Interviewer: The target is a DUF4166 domain-containing protein from Rubripirellula, possibly a single domain: MSKNPFSPSLLIADEKGVCGDVRLVRSSFLFRVIDLGLPLPCRLTYSGWWFLQRVWIDDRKVWSTVSWLALARRIEFPLPADLDERRRTIRIEIDFRPGLMIRRFRVWVGEELALDQIS

The starting binder is a nanobody, numbered sequentially along its chain: EVQLVESGGGLVQPGGSLRLSCAASGFTFDNYVDSWVRQAPGKGLEWVSYIISITGTTNYADSVKGRFTISRDNSKNTLYLQMNSLRAEDTASYYCARAPPEEPEEPVWGQGTLVTVSS

Co-folded model of the target and the binder:
Amino acid sequence: MSKNPFSPSLLIADEKGVCGDVRLVRSSFLFRVIDLGLPLPCRLTYSGWWFLQRVWIDDRKVWSTVSWLALARRIEFPLPADLDERRRTIRIEIDFRPGLMIRRFRVWVGEELALDQIS
Amino acid sequence: EVQLVESGGGLVQPGGSLRLSCAASGFTFDNYVDSWVRQAPGKGLEWVSYIISITGTTNYADSVKGRFTISRDNSKNTLYLQMNSLRAEDTASYYCARAPPEEPEEPVWGQGTLVTVSS
């Protein structure tokens, strides 16, 4: 019995961080959408599609790389200054299973773990 | 409503050929990346190939280079995957996907078509 592993799904998760409300809005193949509540509300989108990893804050692409042989397992960028005057670093760490499935997706804001999704 | 529908899967002997089709409908944007992704029974997902709509640029996984060819027929809004010199390890469900490359949007997926390569 086979199921389409790519069927759109809404994953509702209430992931509590040390500093505020974090919500995993969407989780699918090489794709994550996370609402961050601090210091100002924003939406982080990660896509690993087409061997081109990209991260957006709202509609702004804040990080991008080209990976022909391997996906980056660690992504870092400072928050835009208009969202965080301290420009805290966002760190994303991704553990992959064989076949490019994300096994674990972690997001830090500064030193505080905001999301730790095991899938 | 947007839709992708795969067809052309089936049973084939090693060394044989198949051509998969992916019919697209309902899309309102013309800058997109179309791709094929497969999942062998009991295995993770493997990215096979993509084609960029506006440049025609293609790329392939190492496991299929020289054997598979991705193409499009714009008059029919249809994506193809020509698979030659098939091997047992090519046995999988094959899915097509489409997404705009410049937006933080999840790809639209088809429901898949099964390819079985068996002697």

How does it sit?

Designer: Its framework, including V37, L45, W47 and W109, covers the target's aromatic F6, F29, W49, W50 and F51. CDR3 lies across the target's strands, where binder E102 and E106 form salt bridges with K61 and R26. All structures and binding effects here are computed predictions, not laboratory measurements.

Interviewer: In CDR3, E105 grazes target F31, while E106 contacts F31, bridges to R26 and hydrogen-bonds to S28. Should E105A with E106N be avoided?

Designer: Yes, predicted binding drops sharply, and no reliable pose emerges. Asparagine cannot keep the salt bridge, a plausible cause, though the swaps aren't separated.

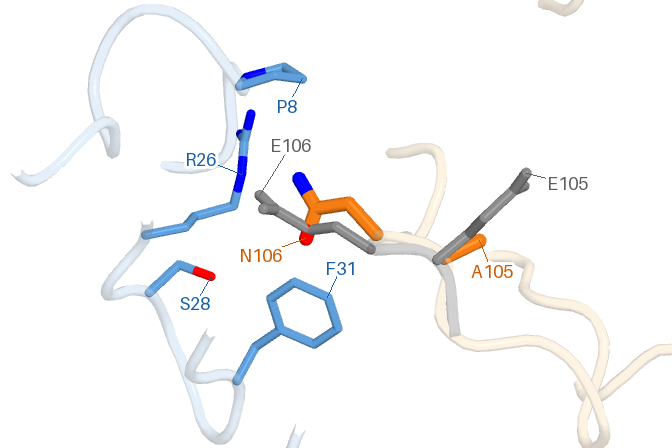
E105A and E106N near target R26, S28 and F31, with old side chains gray, new ones orange and target residues blue. Throughout, dashed lines are the polar contacts of just the one model drawn; the description keeps to bonds found in a majority of the models.

Interviewer: V33 in CDR1 rests against target W50. Does V33Y, together with E105L, damage the interface?

Designer: No, binding likely benefits, making this the incumbent. Y33 still meets W50, and L105 only brushes F31. Contacts hardly change, so neither swap can claim the credit.

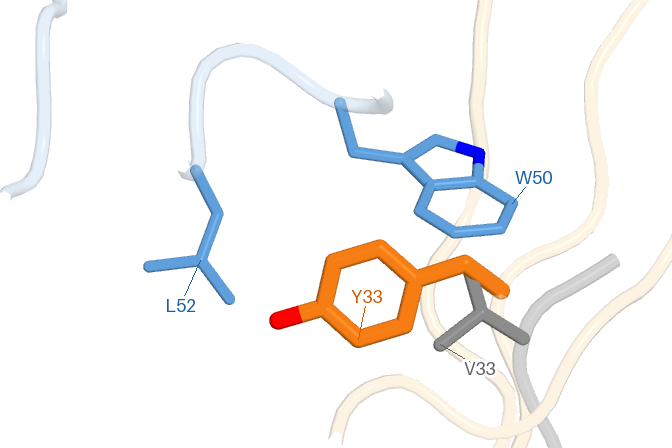
V33Y with target W50 and L52.

Interviewer: D34 in CDR1 skims target W50, and E103 in CDR3 skims W56. Is the D34F, E103Y variant a weaker or stronger partner?

Designer: Much weaker, the prediction says. F34 makes no lasting contact and Y103 remains peripheral, which doesn't explain so large a loss.

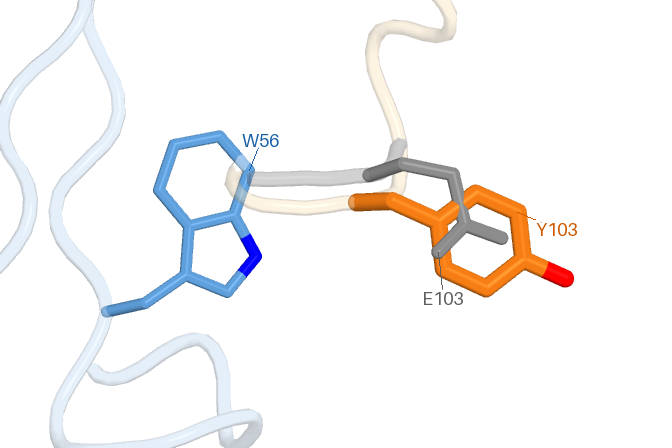
E103Y beside target W56.

Interviewer: E102 pairs with target K61, and P104 lies against T45 and W56. Might E102Y with P104F bind more poorly?

Designer: Yes, far poorer binding is expected, with no dependable placement. Losing the charge, the proline's rigidity or both could be responsible.

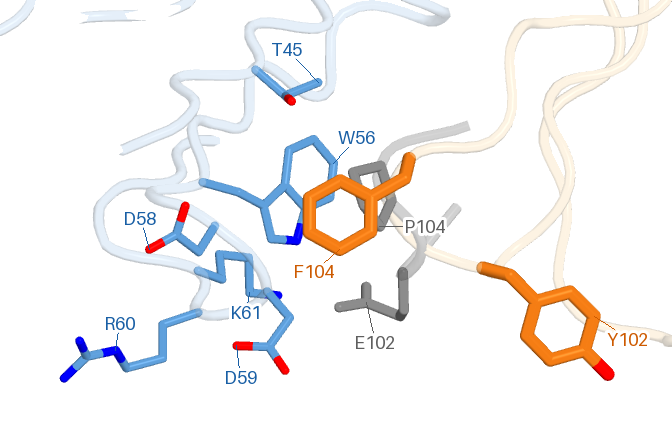
E102Y and P104F near target T45, W56 and K61.

Interviewer: Y50 in CDR2 leans on target W50. How would binding shift with Y50V plus D34T?

Designer: It would likely weaken. V50 just reaches target W68, and T34 has no stable contact. Binder A99 picks up W49, but perhaps that cannot replace the tyrosine's broad face.

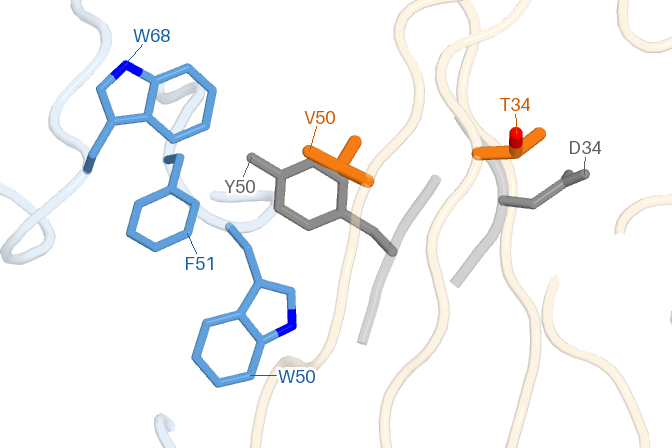
Y50V and D34T near target W50, F51 and W68.

Interviewer: A97 in CDR3 touches target W49. Does A97L with D34E improve binding?

Designer: No, it's predicted to bind worse. E34 still skims W50, and L97 reaches both W49 and W50. However, binder W109 trades F29 for N4, and G110 loses its backbone hydrogen bond to N4. Leucine's bulk may displace the framework.

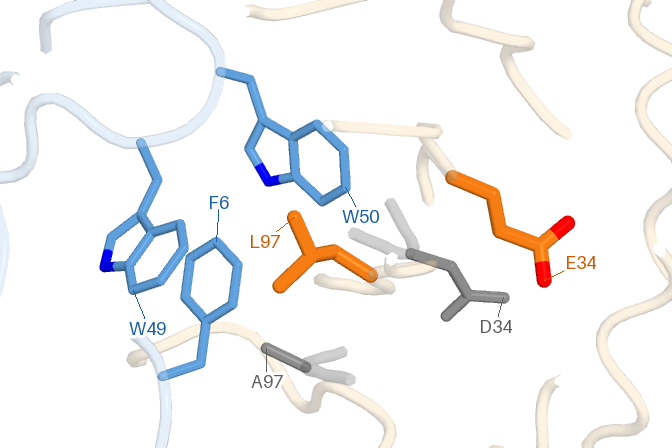
A97L and D34E near target F6, W49 and W50.

Interviewer: Should E102D, shortening the acid that meets target K61, be avoided?

Designer: Not necessarily; it's modelled as neutral, so the incumbent stays. Aspartate keeps the salt bridge, suggesting charge matters more than reach.

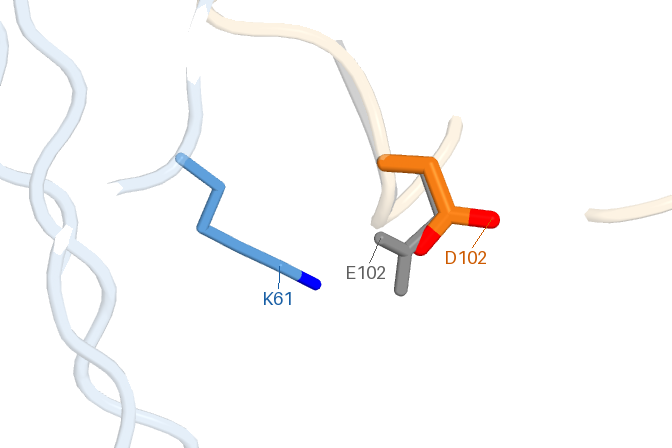
E102D opposite target K61.

Interviewer: Take that same bridging E102, and E103 at the edge of target W56. Does E102K with E103W harm the interface?

Designer: Yes, binding likely suffers badly, and the complex is left uncertain. Lysine facing K61 should repel, although the tryptophan may contribute.

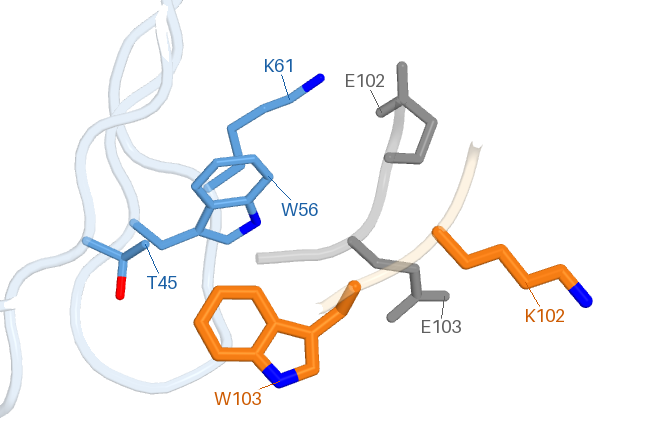
E102K and E103W near target T45, W56 and K61.

Interviewer: Y33 contacts target W50, and P107 in CDR3 contacts W49. Is Y33F with P107K a weaker or stronger partner?

Designer: Far weaker in the model, which finds no convincing pose. Y33F removes only a hydroxyl, so I suspect the flexible, charged lysine replacing proline against tryptophan, but that is inference.

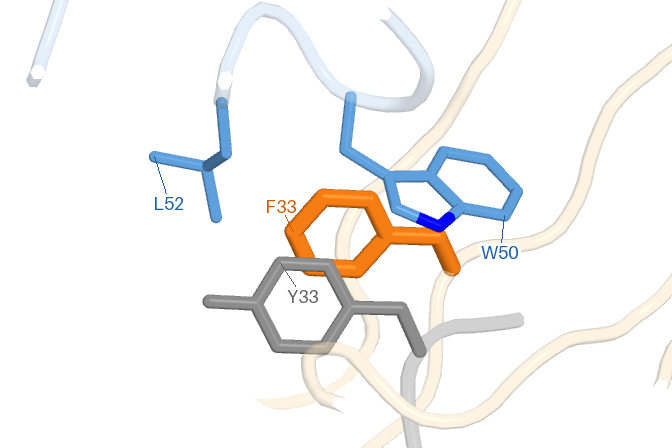
Y33F with target W50 and L52.

Interviewer: In CDR3, A99 touches target W50, and P101's backbone hydrogen-bonds to R54. Might A99V with P101I bind more poorly?

Designer: No, it should bind better, and it becomes the incumbent. V99 meets W49, while I101 keeps the R54 bond and adds L52. Binder Y33 hydrogen-bonds to W49's backbone, E102's backbone bonds to W56, and P107 gains F31, though Y50 leaves target W50. Together, the branched hydrophobic side chains seem to reseat the loop.

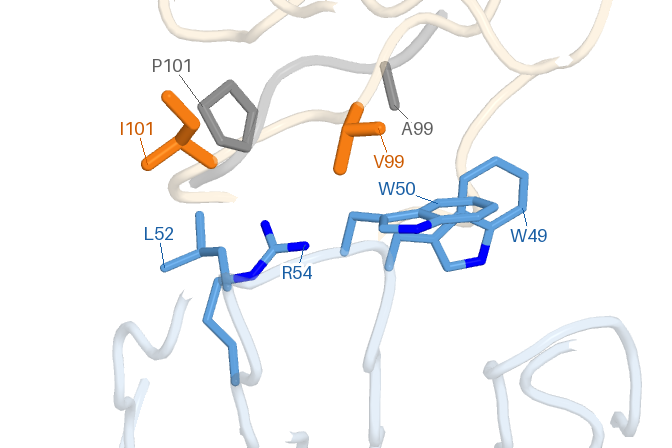
A99V and P101I near target W49, L52 and R54.

Interviewer: L105 has only glancing contact with target F31. How would binding shift with L105G?

Designer: It would likely weaken greatly. Glycine still grazes F31, but the E102 bond to W56 and P107's contact with F31 disappear. Leucine may support the loop's shape, which glycine would loosen.

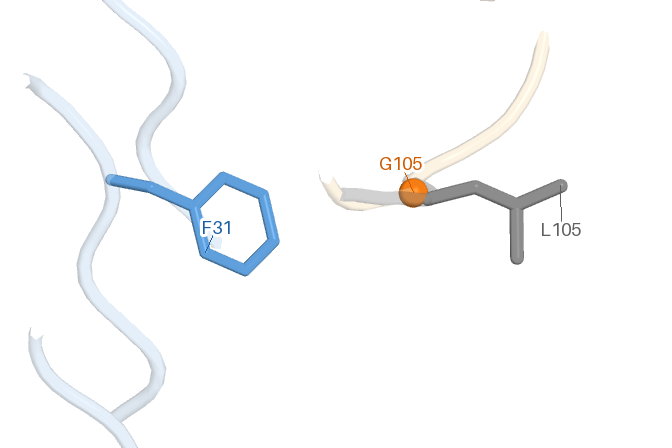
L105G beside target F31.

Interviewer: I52 in CDR2 has no lasting target contact, while E102 holds K61 and W56. Does I52T with E102D improve binding?

Designer: No, predicted binding stays about the same, and neither is kept. T52 stays out of contact. D102 lacks the W56 bond but retains the salt bridge, apparently the more important link.

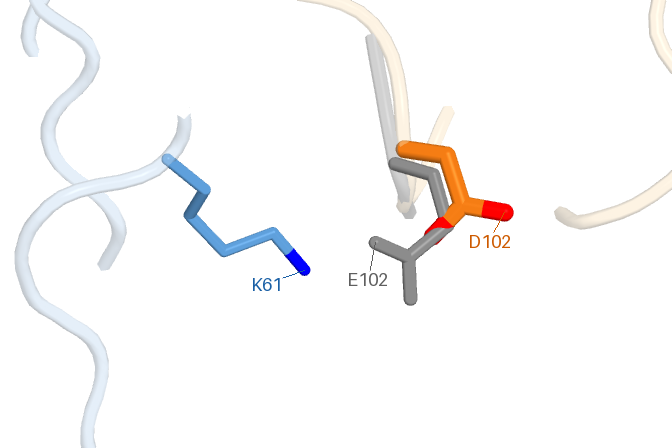
E102D facing target K61.

Interviewer: P104 sits against target T45 and W56. Should P104R be avoided?

Designer: Yes, modelled binding falls steeply. Arginine keeps both contacts, hydrogen-bonds to target D58's backbone and bridges to D59, yet binder E102 loses its W56 bond. Proline's hold on the backbone may be worth more than those additions.

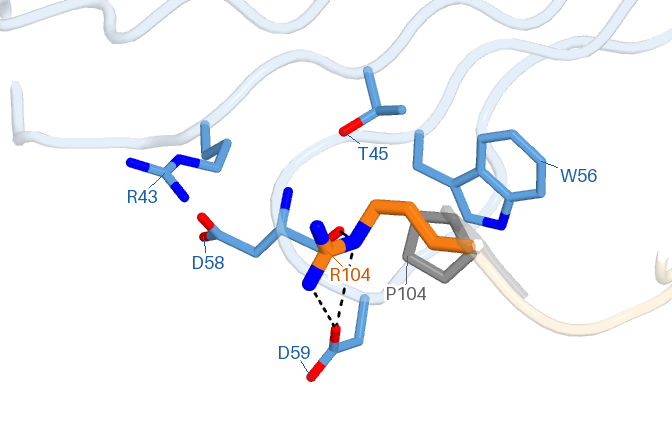
P104R near target T45, W56, D58 and D59.

Interviewer: Y33 now bonds to target W49's backbone and lies against F51 and L52. Does reverting it, Y33V, damage the interface?

Designer: No, binding likely benefits, and this is the new incumbent. V33 only brushes F51 and L52, but binder S35 now nestles against W49 and hydrogen-bonds to it. The smaller residue may let CDR1 settle closer. That hints that E105L drove the earlier gain, although CDR3 has since changed.

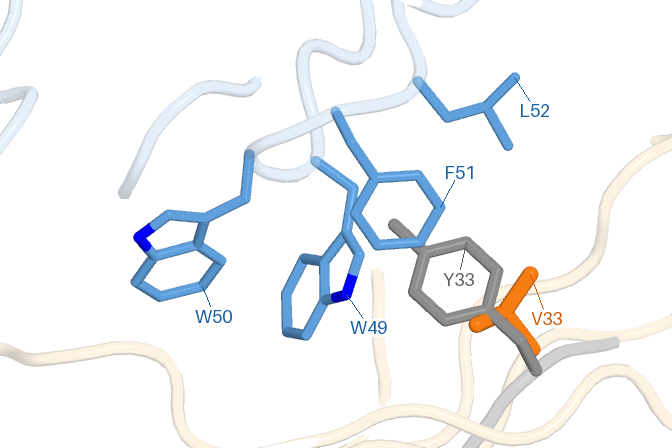
Y33V near target W49, F51 and L52.

Interviewer: With P104 on target T45 and W56, and L105 grazing F31, is P104V plus L105K a weaker or stronger partner?

Designer: Much weaker by prediction, with no trustworthy pose. Both positions were sensitive individually, so either swap could unsettle the loop.

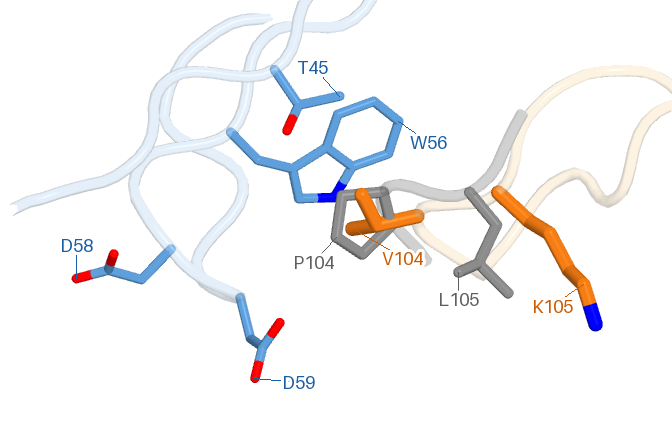
P104V and L105K near target T45 and W56.

Interviewer: V99 rests on target W49, and E102 pairs with K61. Might V99D with E102D bind more poorly?

Designer: Yes, poorer binding is expected. D102 keeps its bridge and D99 makes one with target R54, but binder S35 loses W49 and L45 loses W50. Since E102D was neutral earlier, the likelier cause is a charge replacing valine beside tryptophan.

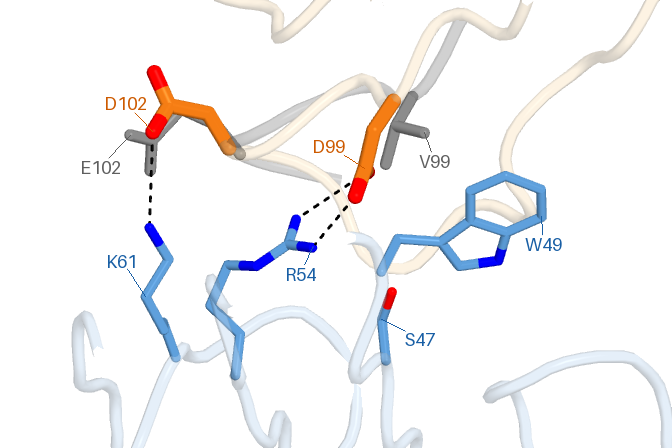
V99D and E102D near target W49, R54 and K61.

Interviewer: A97's methyl touches target W49. How would binding shift with A97G?

Designer: It would probably not shift, and the incumbent stands. Positions 97 and 107 both lose W49, while binder V37 gains F6 and W47 gains F51, perhaps compensating.

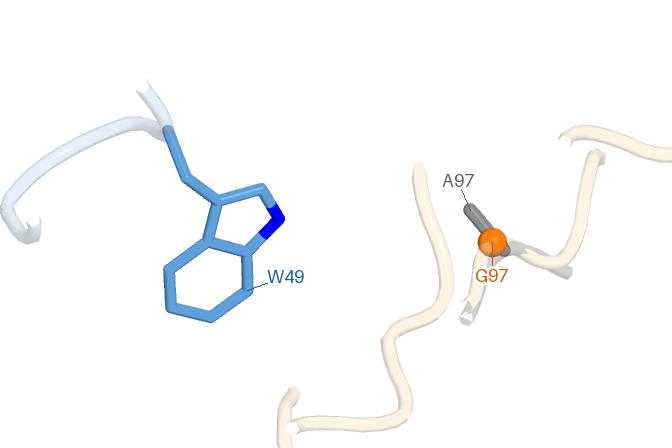
A97G beside target W49.

Interviewer: Which design is best overall?

Designer: The one carrying A99V, P101I and E105L, with valine restored at 33. It is predicted to bind far better than the start, with moderate confidence in its interface: EVQLVESGGGLVQPGGSLRLSCAASGFTFDNYVDSWVRQAPGKGLEWVSYIISITGTTNYADSVKGRFTISRDNSKNTLYLQMNSLRAEDTASYYCARVPIEEPLEPVWGQGTLVTVSS

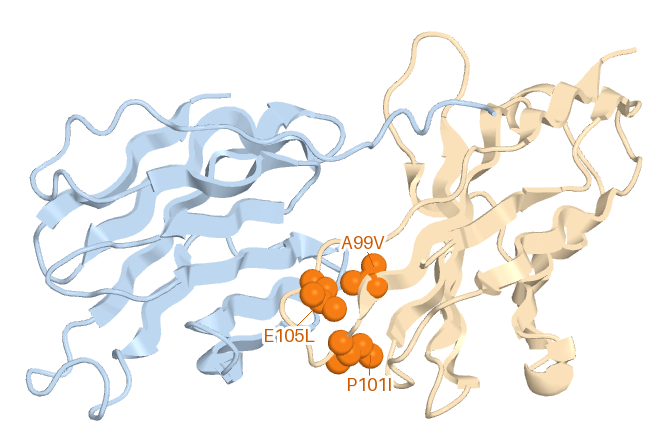
The final complex, with the target pale blue, the binder pale orange and side chains differing from the start as orange spheres.

Interviewer: What does this target want from a binder?

Designer: The predictions favor hydrophobic cover for its aromatic patch around F6, F29, W49 and W50, supplied by binder V37, L45, W47, Y95 and W109. Around target W49, they favor compact residues: valine at 33 and 99, serine at 35, alanine or glycine at 97, and proline at 107. CDR3 does well with I101's backbone bonded to target R54, either acid at 102 for K61, and E106 for R26 and S28. P104 and L105 appear to maintain that arrangement.

The predictions discourage glycine at 105 and replacing P104, even for an extra salt bridge. On evidence from paired swaps, they also discourage removing the acids at 102 and 106, shrinking Y50, adding bulk at 34, 97 or 103, and putting charge beside target W49.